Scientist: The target is the IraD/Gp25-like domain-containing protein from the Vibrio harveyi group, possibly just one domain of it: MNNALKLFDYGYNAQLVDDIKQSIFAIIFTSKGEKIYMPEYGANALDYIDKPHYECQQLMVAISEQVAEYEPRVKLSTIDVITGDSLTVGKIAISMSFKIMPLNVYTSLVFSDTGTVTTA

The starting nanobody, numbered sequentially along its chain, is: EVQLVESGGGLVQTGGSLRLSCTASGSLAKFNAMGWYRQVPGTQYELVAGIFSSGITIYEDSVKGRFTISRDNAKNTLYLQMNSLKPEDTGMYYCAGKSSGSREPSWGQGTQVTVSS

This is the structural model for those sequences.
Amino acid sequence: MNNALKLFDYGYNAQLVDDIKQSIFAIIFTSKGEKIYMPEYGANALDYIDKPHYECQQLMVAISEQVAEYEPRVKLSTIDVITGDSLTVGKIAISMSFKIMPLNVYTSLVFSDTGTVTTA
Amino acid sequence: EVQLVESGGGLVQTGGSLRLSCTASGSLAKFNAMGWYRQVPGTQYELVAGIFSSGITIYEDSVKGRFTISRDNAKNTLYLQMNSLKPEDTGMYYCAGKSSGSREPSWGQGTQVTVSS
């Protein structure tokens, strides 16, 4: 099939991409134990607000491990933590780029603690 | 029927930049998905970049980090900013969009991009 036609399976592919977005958002901001059936689920980025920069590396590692375990439809490429005066919205945001494996395409998103997910 | 017209193609050296524009005769908001495609004559069309009505963008691996798709609904224009161009980016570039209410996508006529070494 021509690669161009993948985009125009819109209903399925748009829902897949949105579902992945929501899945990653939950991984980033859920605390361990909050999801009763999966007590090890979550990276709880909120714990890292006002933490020293070197603790942000721990958060990035945690998110990477959580995504690898709980969202296998993506392959994480880059990750960065955005805090403080660099933010126009919220107190913490996670900038990520990743491959969406079923579509063989790349996307970049910024996940904010306010619930906003924007294109990077 | 919404008509799409591409512009901004041309000849550029390796490492250069171009910005492609795709202007619609009607509202871009009617498209559930839009994208830029390219083809070297005699080959199949290749999706370069796409944007969904949600605002989420996707990119072919070969252009990620170098190309940026965006849209301006007020101007009914879809853009492709192409940076760090390589000879393998050479081809005819097409704008396309699909709404849920149409059976087939709308396509533009194309604009040529040629990247010299």
């Amino acid at each position: 099939m021509n690669n161009a036609l993948k985009l125009f399976d819109y209903g399925y592919n748009a829902q897949l991409v949105d579902d992945i977005k929501q899945s990653i958002f939950a991984i980033i901001f859920t605390s361990k134990g909050e999801k009763i059936y999966m007590p090890e689920y979550g990276a709880n980025a909120l714990d890292y607000i006002d933490k020293p920069h070197y603790e942000c590396q721990q958060l990035m590692v945690a998110i990477s491990e959580q995504v690898a375990e709980y969202e296998p439809r993506v392959k994480l490429s880059t990750i960065d933590v955005i805090t403080g005066d660099s933010l126009t919205v919220g107190k913490i945001a996670i900038s990520m780029s990743f491959k969406i494996m079923p579509l063989n395409v790349y996307t970049s998103l910024v996940f904010s603690d306010t619930g906003t997910v924007t294109t990077a | 029927e919404v008509q799409l017209v591409e512009s901004g193609g041309g000849l550029v050296q390796t490492g250069g930049s171009l910005r492609l524009s795709c202007t619609a005769s009607g509202s871009l908001a009617k498209f559930n998905a839009m994208g830029w495609y390219r083809q070297v004559p005699g080959t199949q069309y290749e999706l370069v970049a796409g944007i969904f009505s949600s605002g989420i963008t996707i990119y072919e691996d070969s252009v990620k980090g170098r190309f940026t798709i965006s849209r301006d609904n007020a101007k009914n224009t879809l853009y492709l900013q192409m940076n760090s161009l390589k000879p393998e980016d050479t081809g005819m570039y097409y704008c396309a969009g699909k709404s849920s209410g149409s059976r087939e996508p709308s396509w533009g006529q194309g604009t040529q991009v040629t990247v010299s070494s």

Colleague: Every structure and binding effect we discuss is computed, and none is an experimental measurement.

Scientist: Round 1 makes two substitutions in the binder, N32Y in CDR1 and F52L in CDR2. How does it fare?

Colleague: Predicted affinity falls, so the starting design remains the parent sequence. In that design, binder N32 rests against target Y10, and the F52 ring lies on target L7, A14 and V17, a hydrophobic patch formed by helical residues. Leucine may cover that patch less fully, or tyrosine may crowd Y10, but the variant has no reliable pose to tell us which.

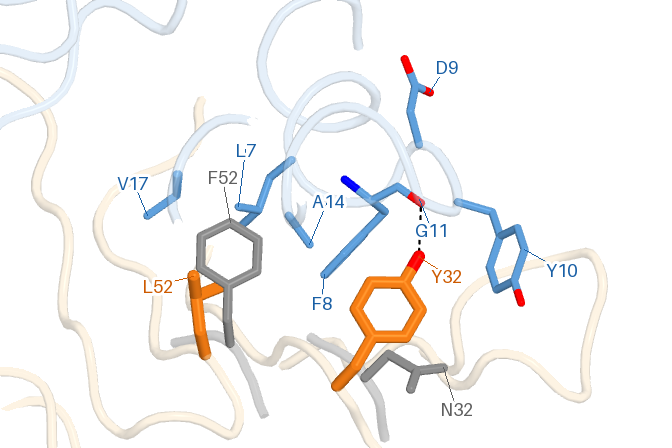
N32Y and F52L near target L7, Y10, A14 and V17, with old side chains gray, new ones orange and target residues blue. Dashes in these pictures mark polar contacts in a single prediction; only those that persist from model to model count as bonds in the text.

Scientist: Round 2 pairs F52Y with E104R in CDR3. What happens?

Colleague: The pair is predicted to diminish binding sharply, and no dependable complex emerges. Tyrosine adds a hydroxyl to the ring that covers the hydrophobic patch, while E104R reverses a charge that has no stable target contact. The old contacts don't reveal which matters.

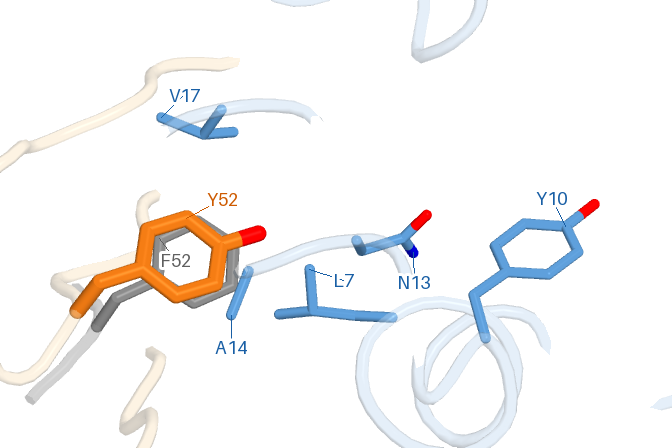
F52Y with target L7, Y10, N13, A14 and V17.

Scientist: And round 3, with F52Y and T57P, both in CDR2?

Colleague: Predicted affinity rises, and this becomes the parent sequence. Y52 keeps the contacts with target L7, A14 and V17 and adds a hydrogen bond to the backbone of target K6. Like threonine, P57 makes a backbone hydrogen bond to target T107 and sits against T119. Binder L47 now touches target K6 and binder E60 forms a salt bridge with it, although binder G55 loses its backbone hydrogen bond to T119.

Proline restricts the backbone, so it might hold CDR2 in a shape that suits the target's strand. That is an inference, since two residues change together.

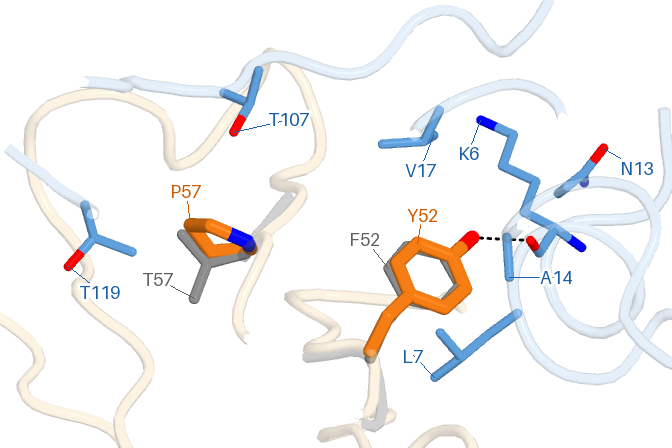
F52Y and T57P with target K6, L7, A14, V17, T107 and T119.

Scientist: What about A33M in CDR1 and K98W in CDR3, in round 4?

Colleague: They are predicted to be very harmful. In the parent sequence, binder A33 nestles against target L7 and F8, and K98 also leans on F8. The variant docks differently, with both new side chains on target P72 and R73. The original site may lack room for this much bulk, hydrophobic though it is.

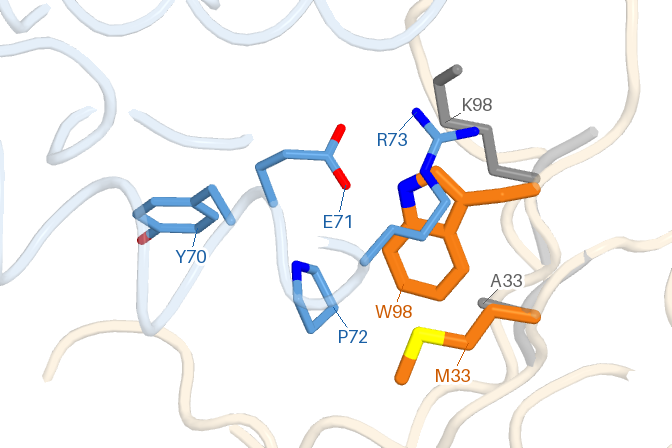
A33M and K98W near target Y70, E71, P72 and R73, with the old binder laid onto the new pose.

Scientist: Round 5 introduces two alanines, Y52A and G97A. What is the result?

Colleague: Predicted affinity falls. Without its ring, binder position 52 loses the hydrogen bond to target K6 and the packing on L7, A14 and V17, touching Y10 instead. A97 only grazes target F8, as glycine does. New contacts from binder Y37 to target L7 and from binder I58 to target Y10 apparently cannot make up for the uncovered patch.

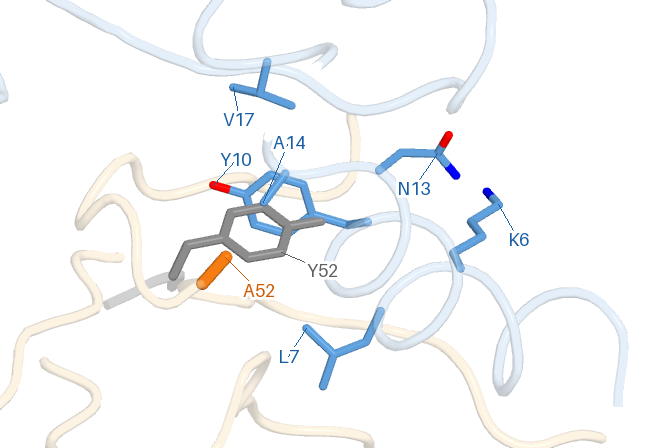
Y52A with target K6, L7, Y10, A14 and V17.

Scientist: How does round 6 go, with P57R and, in CDR3, P105L?

Colleague: It is predicted to diminish binding greatly, and the placement becomes uncertain. Binder P57 normally meets target T107 and T119, while binder P105 lies against target F8. Replacing both prolines could loosen two contacting loops at once, though their effects can't be separated.

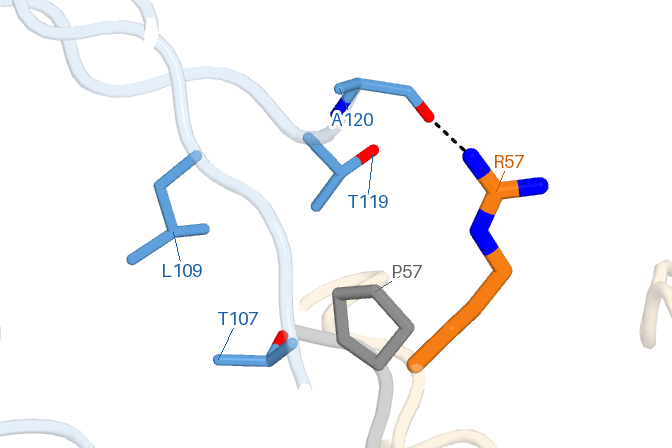
P57R with target T107, L109, T119 and A120.

Scientist: Round 7 tries G35D in CDR1 with Y52H. Where does that lead?

Colleague: Predicted affinity falls steeply, with no trustworthy pose. Binder G35 just brushes target L7, so aspartate would probably put a charge beside a hydrophobic side chain, where shedding water is costly. Histidine also offers a smaller, more polar ring to target L7, A14 and V17.

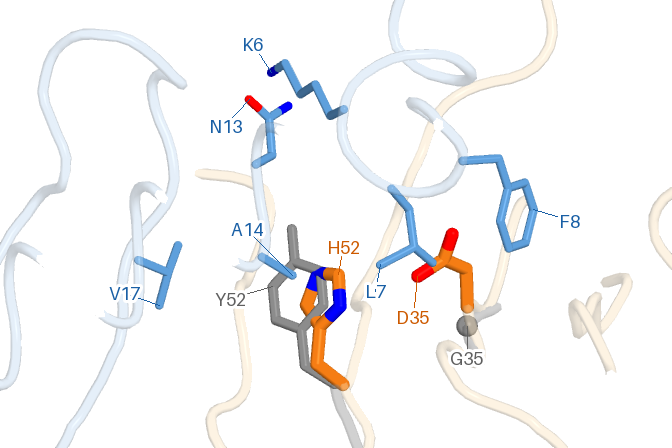
G35D and Y52H near target K6, L7, F8, A14 and V17, with the variant laid onto the earlier design's pose.

Scientist: Round 8 combines A29S in CDR1 with Y52F. What do the predictions say?

Colleague: The combination is predicted to boost binding strongly. It becomes the parent sequence, carrying A29S and T57P with phenylalanine restored at 52. F52 gives up the hydrogen bond to target K6 but contacts N13 along with L7, A14 and V17, and binder Y37 gains a contact with target L7. Neither alanine nor serine at 29 makes a lasting target contact.

A plain ring may settle better onto this patch, since a hydroxyl must give up water to form its bond. An indirect effect of S29 remains possible, however.

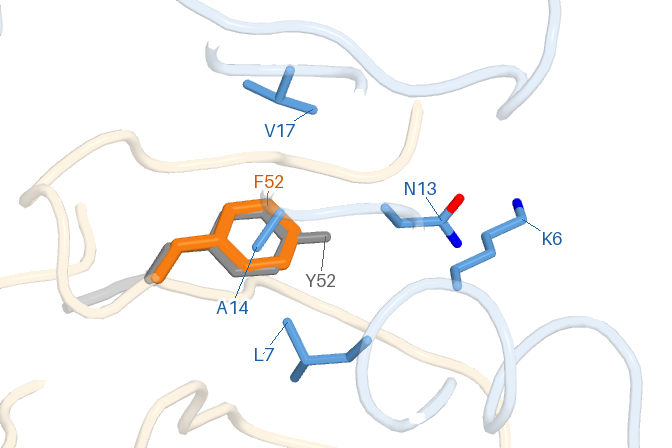
Y52F with target K6, L7, N13, A14 and V17.

Scientist: What do G101S and E104T, both in CDR3, do in round 9?

Colleague: They are predicted to be harmful. Neither position holds a steady contact with the target before or after, so the contacts don't explain this result.

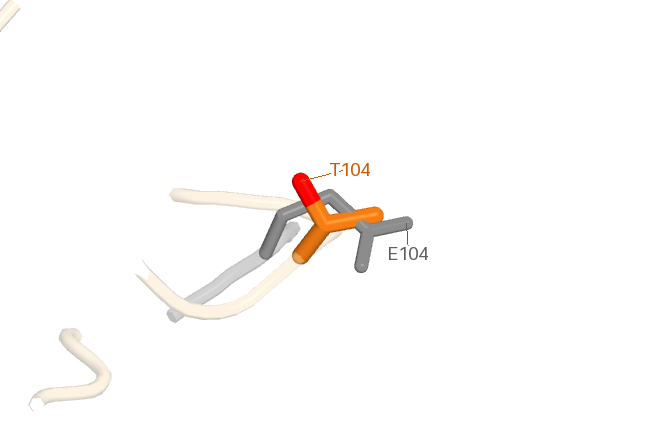
E104T, with no target residue close enough to be drawn.

Scientist: Round 10 brings F52R and I56K into CDR2. How does it compare?

Colleague: Predicted affinity falls a long way, and the binder finds no convincing pose. F52 covers the helical patch, and binder I56 extends that coverage over target V17, K21 and L109. Two positive charges probably suit this largely hydrophobic surface poorly, especially beside the target's own K21.

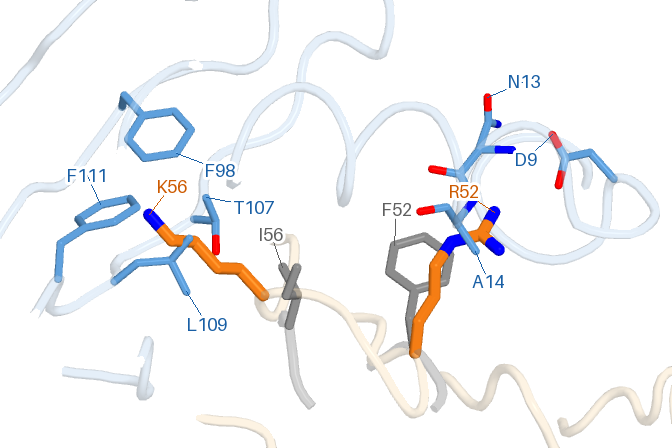
F52R and I56K near target N13, A14, T107 and L109, with the variant laid onto the earlier design's pose.

Scientist: And G50R in CDR2 with K98T, in round 11?

Colleague: That round is predicted to be severely harmful, with the complex left uncertain. Binder G50 lightly touches target L7, where there may be little space for arginine. Threonine also shortens the hydrocarbon stem that K98 can lay against target F8. Either change could unsettle those neighbouring target residues.

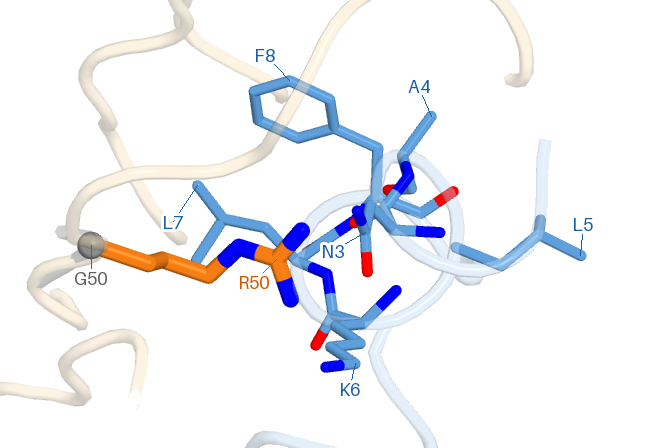
G50R near target A4, K6, L7 and F8, with the variant laid onto the earlier design's pose.

Scientist: Round 12 has G35E and P105F. What comes of it?

Colleague: Predicted affinity falls sharply, again without a reliable pose. Glutamate, like aspartate earlier, would add bulk and charge near target L7. Phenylalanine might in principle stack with target F8, but it replaces the compact binder P105 that already fits there. Both acidic substitutions at 35 come with other changes, so the case against them is only suggestive.

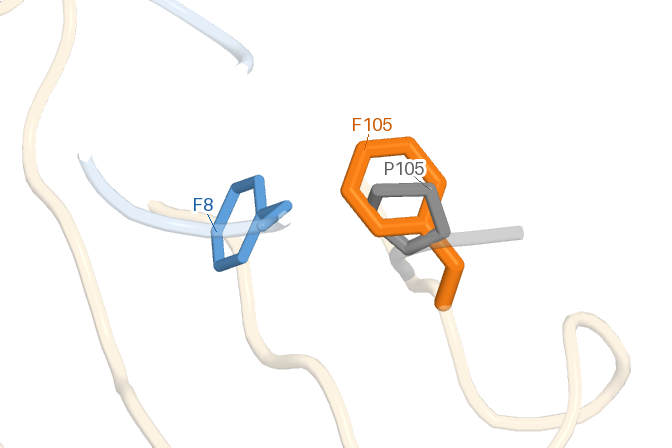
P105F beside target F8, with the variant laid onto the earlier design's pose.

Scientist: In round 13, F52W and I58W place two tryptophans in CDR2. What follows?

Colleague: They are predicted to diminish binding greatly, and no clear docking results. Binder I58 bridges target L7 and V105, while F52 also touches L7. Two larger rings may be too much for that shared space, which suggests that shape matters as well as hydrophobicity.

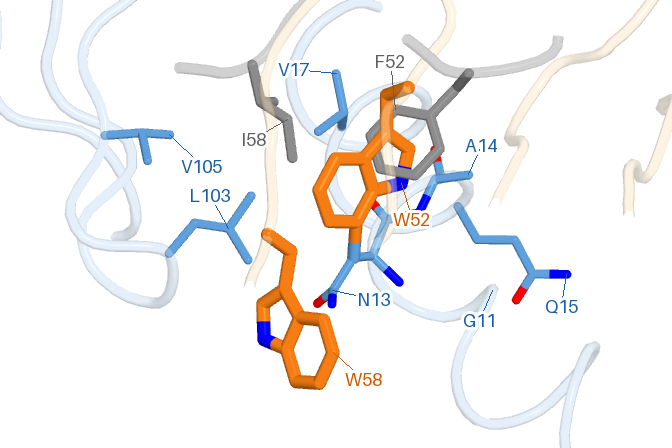
F52W and I58W with target N13, A14, V17, L103 and V105.

Scientist: Round 14 takes Y59R in CDR2 together with G97A. How does it turn out?

Colleague: Predicted affinity falls markedly. R59 keeps the backbone-to-backbone hydrogen bond with target Y106, and adds packing against that residue and a hydrogen bond to target S108. A97 still only skims target F8, and binder N32 picks up a contact with target Y10. These gains don't explain the loss, and they show that extra contacts need not mean tighter predicted binding.

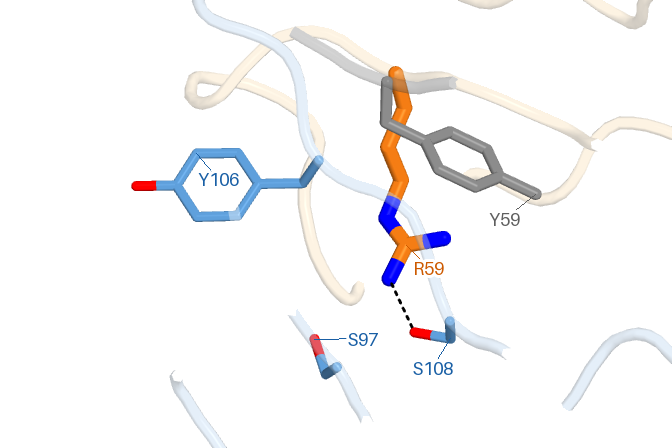
Y59R with target S97, Y106 and S108.

Scientist: What is the effect of A33Y and P57N in round 15?

Colleague: They are predicted to be very harmful. Binder Y33 keeps alanine's contact with target F8 but loses L7. N57 preserves the contacts with target T107 and T119, and binder G55 regains its hydrogen bond to T119. But the pose shifts, pulling binder Y37 and F52 off target L7 and binder L47 off target K6. The larger residue at 33 may wedge the surfaces apart, though losing the proline could contribute.

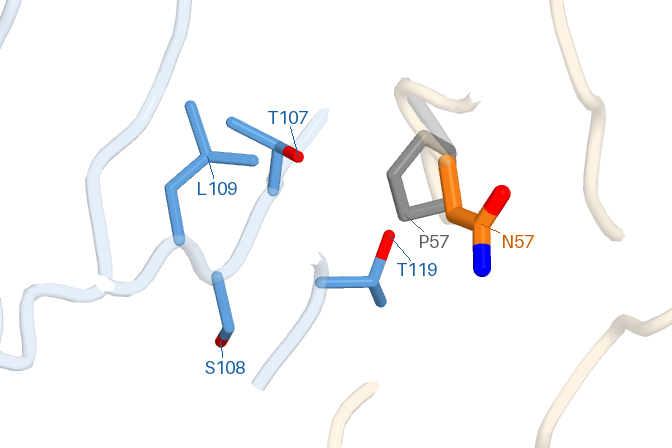
P57N with target T107, S108, L109 and T119.

Scientist: Round 16 joins F52D to R103L in CDR3. What is the outcome?

Colleague: Predicted affinity falls heavily, and the pose is unresolved. Binder R103 has only a glancing contact with target Y10, whereas F52 is central. Putting a short, charged aspartate against target L7, A14 and V17 is the likelier cause, though it isn't isolated.

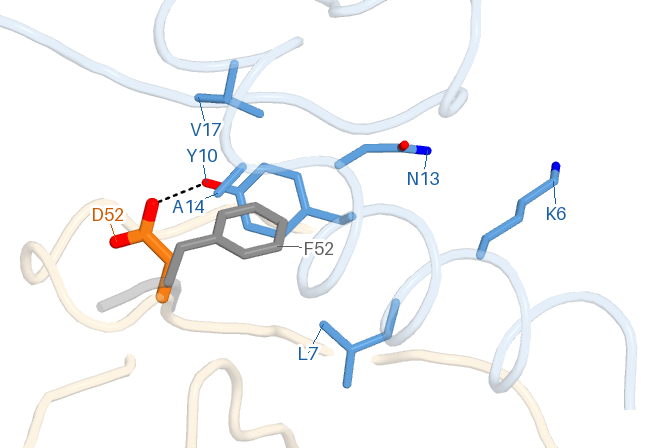
F52D with target L7, Y10, N13, A14 and V17.

Scientist: How about N32A and K98Y in round 17?

Colleague: The pair is predicted to diminish binding substantially. Binder position 32 has no persistent contact in either version, and Y98 still meets target F8. Yet the binder shifts, with Y37 and F52 leaving target L7 and L47 leaving target K6, just as in round 15. A bulky ring beside F8 may keep its own contact at the expense of others.

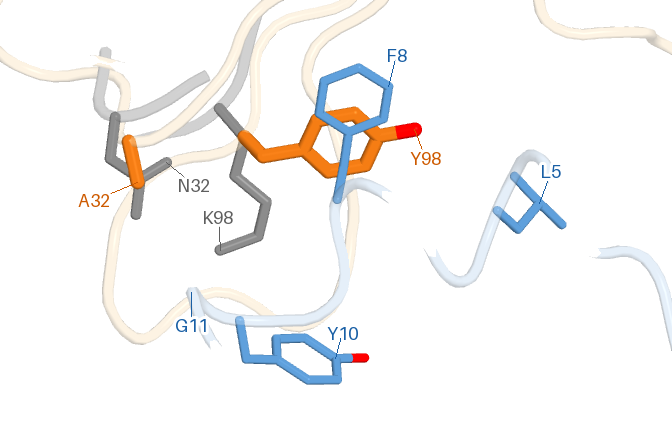
N32A and K98Y with target L5, F8, Y10 and G11.

Scientist: Round 18 combines A33Y with F52K. What happens there?

Colleague: Predicted affinity falls, and the binder adopts another pose. Y33 lies on target S64, E65 and A68 instead of L7 and F8, while K52 leaves the hydrophobic patch and barely reaches target A68 and E69. Added bulk at 33 and a charge at 52 plausibly both disfavor the original site.

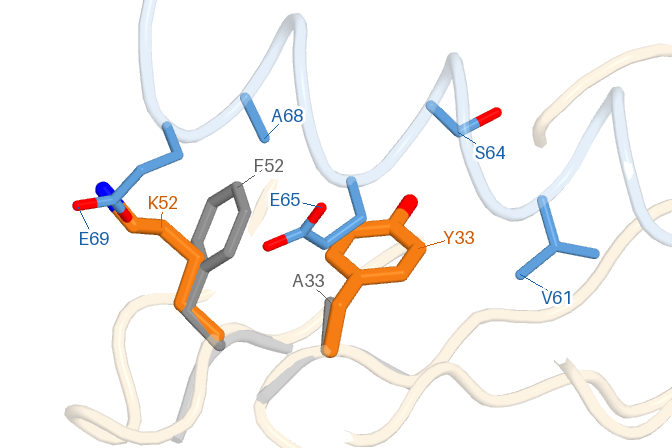
A33Y and F52K near target S64, E65, A68 and E69, with the old binder laid onto the new pose.

Scientist: Which design comes out best overall?

Colleague: The one from round 8, which differs from the start by A29S and T57P. Its predicted affinity is far higher than the starting design's, and its interface is modelled with confidence. The sequence is: EVQLVESGGGLVQTGGSLRLSCTASGSLSKFNAMGWYRQVPGTQYELVAGIFSSGIPIYEDSVKGRFTISRDNAKNTLYLQMNSLKPEDTGMYYCAGKSSGSREPSWGQGTQVTVSS

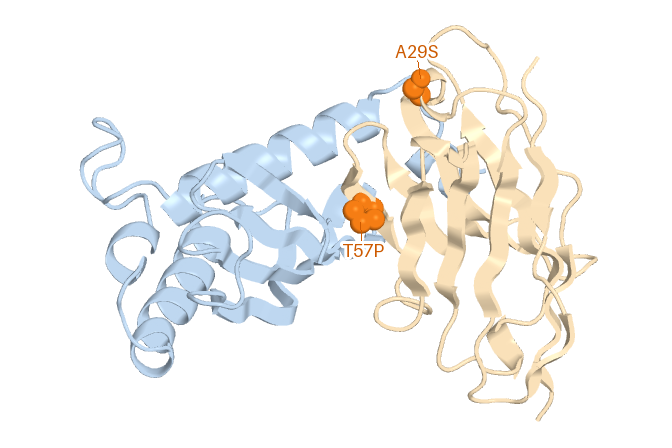
The whole final complex, with the target pale blue, the binder pale orange and the side chains that differ from the start as orange spheres.

Scientist: So what does this target want from a binder?

Colleague: The predictions favor a close, mostly hydrophobic fit around target L7 and F8. Binder A33, Y37, L47, F52 and I58 surround L7, while A33, Y37, A96, K98 and P105 meet F8. Phenylalanine is favored at 52, with tyrosine workable in one context, and I56 extends the coverage to target V17 and L109.

Along the target's strand, they favor backbone hydrogen bonds from binder P57 to T107 and from Y59 to Y106. The framework adds polar anchors: binder Y37 bonds to the backbone of target N3 and A4, E60 pairs with target K6, and D61 bonds to target Y106, which binder K64 also touches.

Since substitutions always come in pairs, advice on any one position is tentative. The predictions favor keeping P57 and S29, small residues at 33, 35 and 50, and the native K98 and P105. They disfavor charges on the hydrophobic patch, extra bulk around L7 and F8, and assuming that CDR3 residues without contacts are free to change.